# Replacing residues in a nanobody against a DUF4387 domain-containing protein

The target, a bacterial DUF4387 domain-containing protein: MSQTLADIAPVIRSKNAGPTLLTIDVMFKDSAAYRRGLAAVTRDTVAKLYGLEPGAVKLAPYPPALALKITIPRLVTAGSPGDRDVYGAQQHAPLLTVPA

The starting nanobody, numbered sequentially rather than by an antibody scheme: QVQLVESGGGSVQAGGSLRLSCAASGQISTLEAAGWFRQAPGKEREGVAALRVSDGSTYYADSVKGRFTVSLDNAKNTVYLQMNSLKPEDTALYYCAATNPDVLTVDSDLYYPYWGQGTQVTVSA

Computed backbone of the complex, before any changes:
């Protein structure tokens, strides 16, 4: 049975980092899941999901919390016309099905 | 899928030198950092050296600084650990590790999802 990021990371959530950036926190259930997540989440994978160049993706592992922080540009500036998620709370959804 | 294979371990007298190799194969284009770890009998595994692939920056544990050098041959997809002025306390099973983020640390083995099987280094007095 194939697992996804959502299966091994009980918390995946996004929020704004200022008006032009989005952070996505991925918190893994244990150290084995964490290692699988670090193997599965690459700059290339995130870039494809969000229509970005890989260089625009920042990955910051934080082992003490078994967490990975992903920072990317927002495609729509927070609070601007066309923004459907002012606080950036729903923009992690493309990551939920990443194979892990 | 990434595979890491260490080689170059062996026995040497104190003051000698060895060069360890770590050949990477598989889907390695996303790997941005490599590290060397070691584990002596009865001790916890400890970080030895790290290398950032993008710019070749290196980090060394204090116990090996000035004696060990980590380097990368991109053409061969191989990371090396040159170990000079070896001491009996360097005796350990040495592991190569790699990870996708461009970290420059070996503070924790949790940064590294990919590991080799290890190669033994034995330094006799």

Every structure and every effect on binding here was computed, and none was measured.

## Ser108 to Thr, Tyr111 to Ile, Tyr114 to Ile

Let's begin in the binder's CDR3, where these replacements made predicted binding far weaker than for the starting design, our current lead. Ser108 had grazed target Pro63, Tyr111 had rested against target Pro61 and Pro63, and Tyr114 against target Ala39. The variant had no reliable placement. Perhaps branched isoleucines could not stand in for flat rings, but the edits could not be separated.

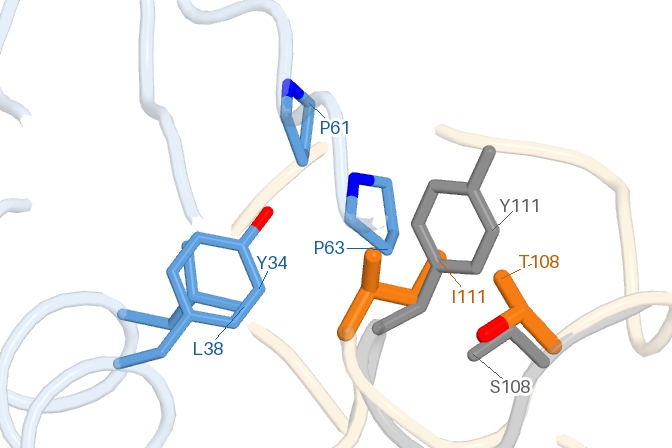
Tyr111 to Ile and Ser108 to Thr, overlaid on the earlier pose near target Pro61 and Pro63, with old side chains gray, new ones orange and target residues blue. Only one of the repeated predictions is pictured each time, with dashes for its possible hydrogen bonds; some don't hold up in repeat predictions, and the text doesn't count them.

## Leu110 to Ile, Tyr111 to Phe, Pro113 to Phe

This CDR3 trio was expected to hurt badly. Leu110 had touched target Ser31, Tyr34 and Pro63, while Pro113 had lain against target Arg35, Leu38 and Ala39. All the new side chains were hydrophobic, yet no convincing complex emerged, so shape probably mattered too.

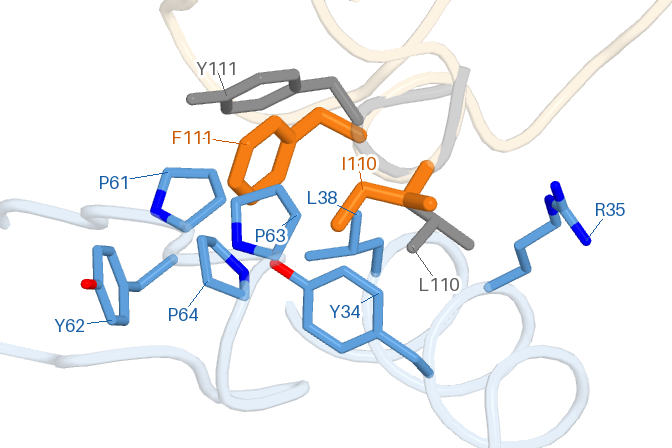
Leu110 to Ile and Tyr111 to Phe, overlaid on the earlier pose near target Tyr34, Pro61 and Pro63.

## Pro113 to Asp

With only this replacement, predicted binding was far weaker, and the pose became uncertain. You might expect aspartate to suit target Arg35. But the proline had also covered target Leu38 and Ala39, a nonpolar patch where a charge would be costly to bury. Losing its ring may have loosened CDR3 as well.

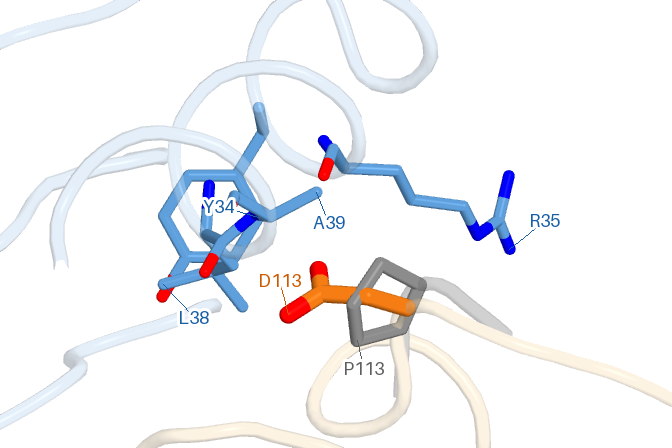
Pro113 to Asp, overlaid on the earlier pose near target Arg35, Leu38 and Ala39.

## Thr30 to Leu, Pro101 to Leu, Ser108 to Glu

Predicted binding dropped sharply with these three. Thr30, in CDR1, had sat against target Thr42, and Pro101, in CDR3, against target Pro61. The leucines may have crowded those spots, while glutamate brought charge near target Pro63. Without a dependable pose, that remained conjecture.

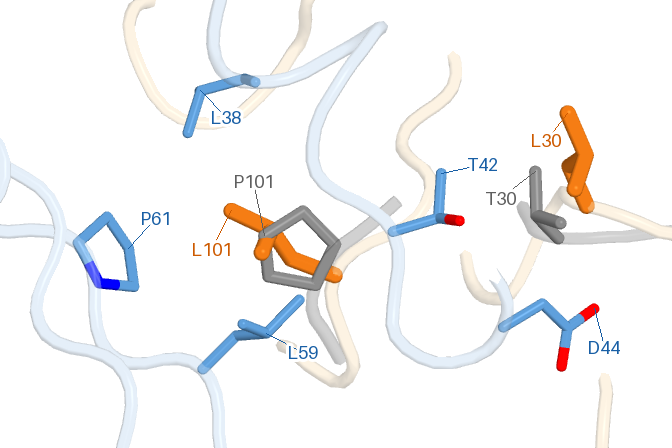
Pro101 to Leu and Thr30 to Leu, near target Pro61 and Thr42.

## Leu110 to Val

Valine alone was expected to hurt severely, leaving no trustworthy pose. It is shorter than leucine and branches right beside the backbone, so it plausibly could not reach as well toward target Tyr34 and Pro63. The starting design remained the current lead.

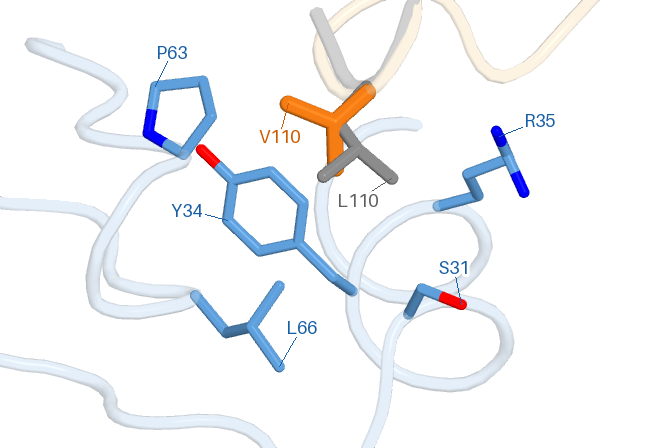
Leu110 to Val, overlaid on the earlier pose near target Ser31, Tyr34 and Pro63.

## Glu32 to Asn, Asn100 to Tyr, Leu110 to Ser

Here predicted binding was much weaker, with no settled complex. In CDR1, Glu32 had formed a salt bridge with target Arg43. In CDR3, Asn100 had hydrogen-bonded to the backbone of target Leu38 and Ala39. The variant gave up that charge, that compact amide and the leucine's hydrophobic bulk all at once.

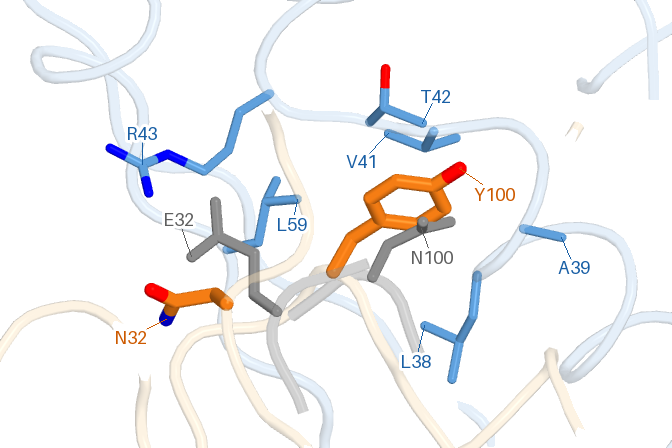
Asn100 to Tyr and Glu32 to Asn, near target Leu38, Ala39 and Arg43.

## Ile28 to Thr, Thr30 to Ser, Leu110 to Met

Predicted binding was stronger with this combination, which became the current lead. In CDR1, position 28 made no lasting contact before or after, and Ser30 stayed against target Thr42. Met110 no longer touched target Ser31, but kept target Tyr34 and Pro63 and added a hydrogen bond from its own backbone to Tyr34.

A long, flexible side chain may have let the loop settle better, although the gain belonged to all three replacements together.

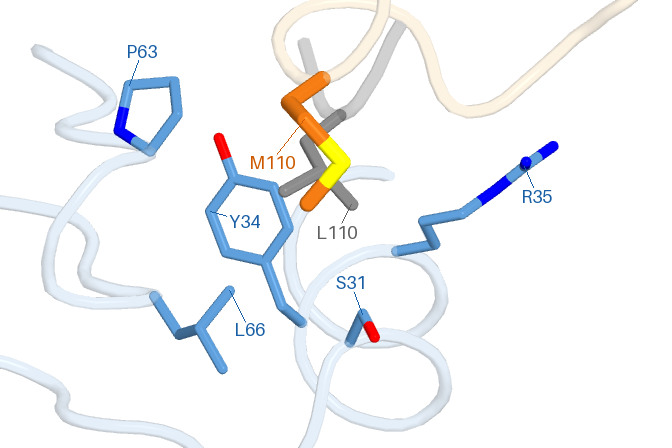
Leu110 to Met, near target Ser31, Tyr34 and Pro63.

## Tyr114 to Phe

This single replacement was expected to help, and it joined the current lead. Both rings lay against target Ala39, so the contacts alone did not explain the gain. One reading is that alanine's methyl group suited a purely nonpolar ring and offered nothing to a hydroxyl.

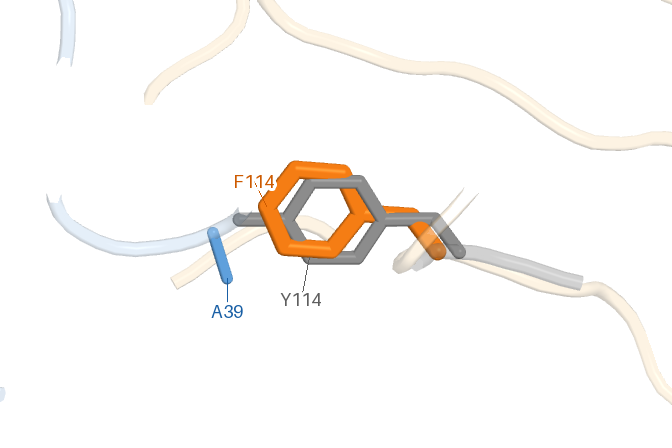
Tyr114 to Phe, beside target Ala39.

## Glu32 to Tyr, Asn100 to Ile, Val103 to Trp

Against the current lead, predicted binding was far weaker, and the binder could not be placed reliably. Tyrosine removed the charge facing target Arg43. Isoleucine lacked the amide that had suited the target backbone, and tryptophan was much larger than the CDR3 valine touching target Pro61. Any of these could have contributed.

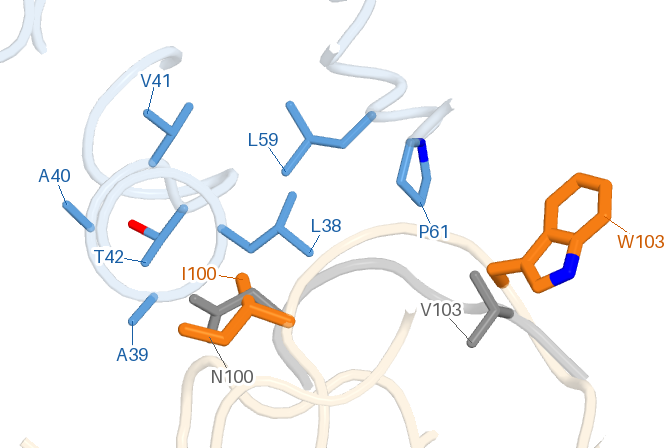
Asn100 to Ile and Val103 to Trp, near target Leu38, Ala39 and Pro61.

## Leu31 to Ile, Pro101 to Ser, Pro113 to Asp

These replacements were expected to hurt greatly, and gave no credible pose. Binder Leu31, in CDR1, had made no lasting contact, while Pro101 by now touched target Leu59 as well as Pro61. Remember that Asp113 had been damaging by itself, so we learned little about its companions.

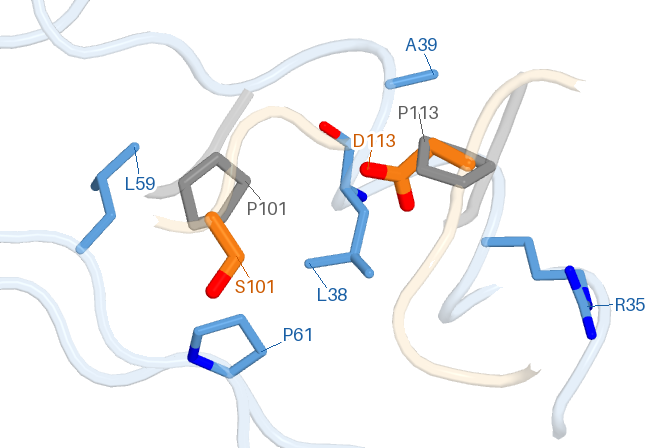
Pro113 to Asp and Pro101 to Ser, overlaid on the earlier pose near target Leu38, Ala39 and Pro61.

## Pro101 to Leu, Asp109 to Tyr, Met110 to Glu

Far weaker predicted binding followed, with the pose unresolved. Binder Asp109 had paired with target Arg35 at the start, but had no stable contact in the current lead. Glutamate put a charge where methionine had met target Tyr34 and Pro63, a likely cost, and Leu101 may have added crowding.

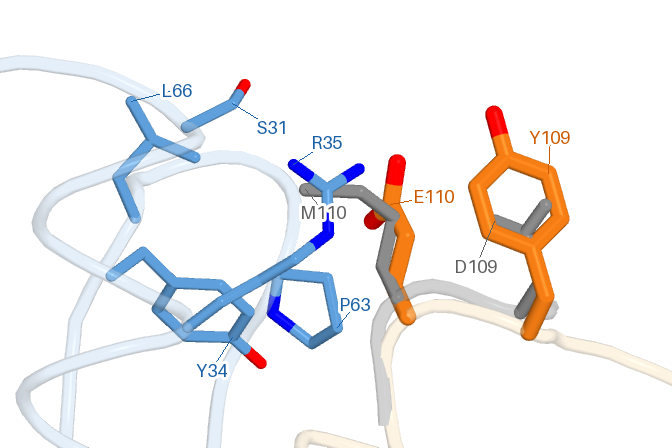
Met110 to Glu and Asp109 to Tyr, near target Tyr34, Arg35 and Pro63.

## Tyr111 to Phe, Phe114 to His

This pair was expected to hurt substantially. Yet Phe111 still lay against target Pro61 and Pro63, His114 still met target Ala39, and binder Asn100 gained a hydrogen bond to the backbone of target Val41. Those contacts did not account for the loss. Histidine's polarity or the missing hydroxyl at 111 might have been responsible.

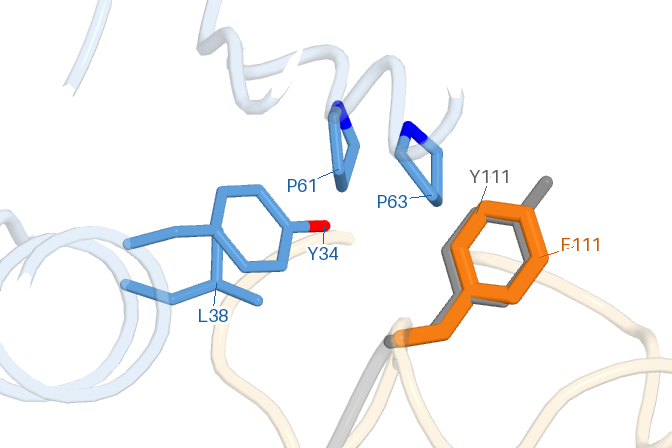
Tyr111 to Phe, near target Pro61 and Pro63.

## Tyr111 to Phe, Tyr112 to Asp

Predicted binding was much weaker for this variant, which found no secure placement. Binder Tyr112 had not consistently touched the target, though its ring may have supported CDR3. Phe111 had now appeared in three poor variants, always with other replacements, so its role stayed uncertain.

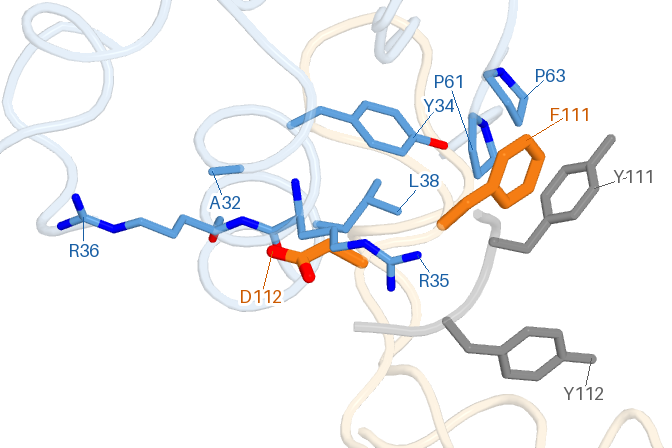
Tyr111 to Phe and Tyr112 to Asp, overlaid on the earlier pose near target Arg35, Pro61 and Pro63.

## Tyr111 to Ile, Pro113 to Phe

Together these made predicted binding far weaker and left the complex ill-defined. Isoleucine removed the aromatic face from target Pro61 and Pro63, and prolines often pack well against such rings. Phenylalanine, meanwhile, may have been too bulky beside target Leu38 and Ala39.

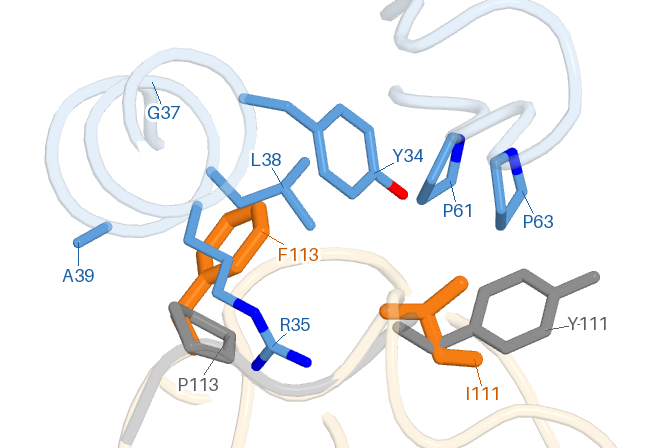
Pro113 to Phe and Tyr111 to Ile, overlaid on the earlier pose near target Leu38, Ala39 and Pro61.

## Tyr111 to Gly, Tyr112 to Arg

Replacing both tyrosines was expected to hurt heavily, and no firm pose resulted. Glycine left no side chain to cover target Pro61 and Pro63. Arginine may also have been unwelcome near a helix already carrying target Arg35.

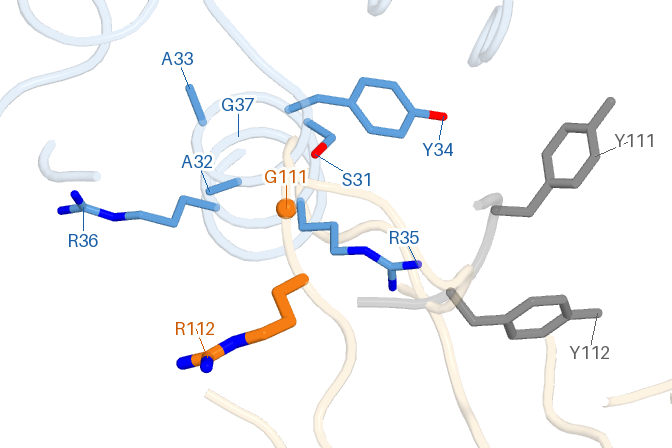
Tyr111 to Gly and Tyr112 to Arg, overlaid on the earlier pose near target Tyr34, Arg35 and Arg36.

## Asn100 to Met, Pro101 to Tyr

At these neighboring positions, the replacements gave far weaker predicted binding and an unreliable pose. Methionine could not reproduce the amide's hydrogen bonds to the backbone of target Leu38 and Ala39. Tyrosine probably needed more room than target Leu59 and Pro61 allowed.

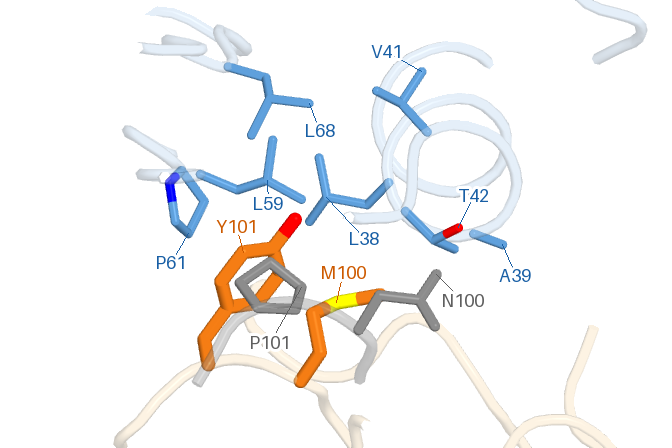
Pro101 to Tyr and Asn100 to Met, near target Leu38, Ala39, Leu59 and Pro61.

## Glu32 to Asp

Shortening this CDR1 side chain was expected to hurt, though less drastically. The salt bridge with target Arg43 survived, so the contacts offered no clear cause; aspartate may have reached it with poorer geometry. The current lead stayed unchanged.

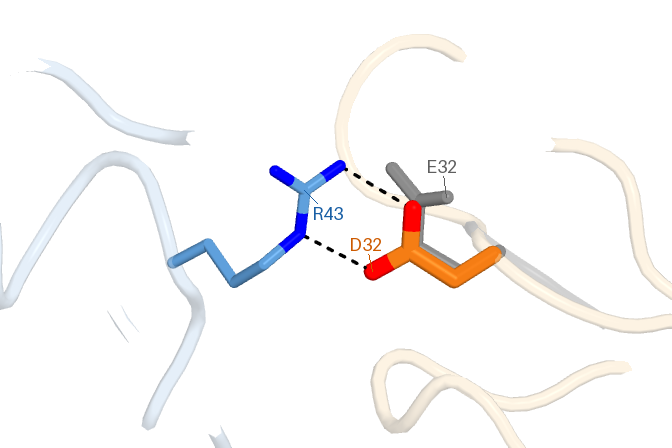
Glu32 to Asp, beside target Arg43.

## Glu32 to Tyr, Pro101 to Ala

With this pair, predicted binding was stronger, and both replacements entered the current lead. Tyr32 gave up the salt bridge and only brushed target Arg43, while Ala101 kept proline's contacts with target Leu59 and Pro61.

Now consider the neighbors. Binder Asn100 left target Thr42, but its backbone gained a hydrogen bond to target Arg43. Binder Asp102 newly touched target Lys58 and formed a backbone-to-backbone hydrogen bond with target Leu59. Alanine may have freed the loop to meet that strand, although neither replacement was tested alone.

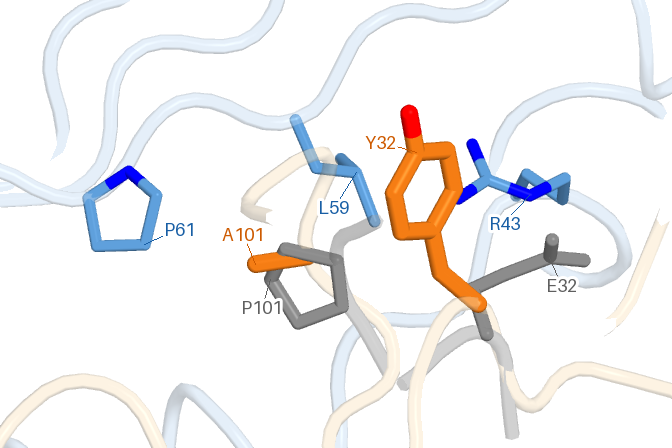
Pro101 to Ala and Glu32 to Tyr, near target Arg43, Leu59 and Pro61.

## Ala101 to Val, Asp102 to Gln, Pro113 to Met

This CDR3 variant was expected to hurt considerably, and was not kept. Val101 lost target Leu59. Asp102 had held a salt bridge with target Arg43 and hydrogen bonds with target Leu59, whereas neutral Gln102 only skimmed them. Met113 still touched target Leu38 and Ala39.

Elsewhere, binder Ser30 lost a hydrogen bond to target Asp44, and binder Asn100 lost those to target Ala39 and Arg43. Binder Asp109 regained its salt bridge with target Arg35, apparently without compensating.

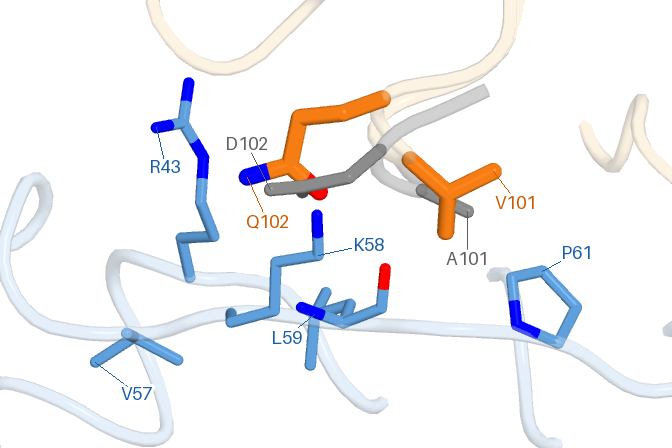
Asp102 to Gln and Ala101 to Val, near target Arg43, Lys58, Leu59 and Pro61.

## The resulting design and the target's preferences

The best design carried Ile28 to Thr, Thr30 to Ser, Glu32 to Tyr, Pro101 to Ala, Leu110 to Met and Tyr114 to Phe. Its predicted binding was far stronger than at the start, with a confidently modelled interface.

Its sequence: QVQLVESGGGSVQAGGSLRLSCAASGQTSSLYAAGWFRQAPGKEREGVAALRVSDGSTYYADSVKGRFTVSLDNAKNTVYLQMNSLKPEDTALYYCAATNADVLTVDSDMYYPFWGQGTQVTVSA

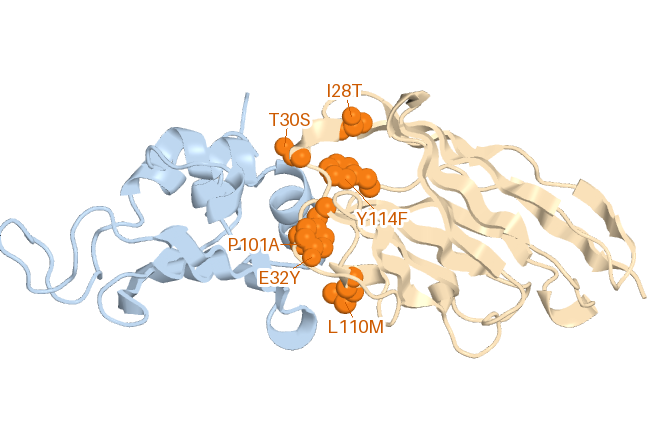
The final complex, with the target pale blue, the binder pale orange and side chains differing from the start as orange spheres.

So what did this target want? The predictions favored an interface carried mainly by CDR3. One stretch combined Asn100, bonding to the backbone of target Leu38 and Ala39, with a small Ala101 against target Leu59 and Pro61. An acidic Asp102 engaged target Arg43 and Leu59, and Val103 touched target Pro61. From CDR1, Ser30 reached target Thr42 and Asp44, while the salt bridge at 32 was dispensable in the presence of Ala101.

The other stretch was largely hydrophobic: a long Met110 against target Tyr34 and Pro63, Tyr111 over target Pro61 and Pro63, a compact Pro113 on target Leu38 and Ala39, and a nonpolar Phe114 ring on target Ala39.

In the binder, the predictions most directly disfavored valine at 110, aspartate at 113 and, more mildly, aspartate at 32. They also argued against enlarging residue 101 or replacing Asn100, Asp102 or Tyr111, though that evidence came only from combined replacements.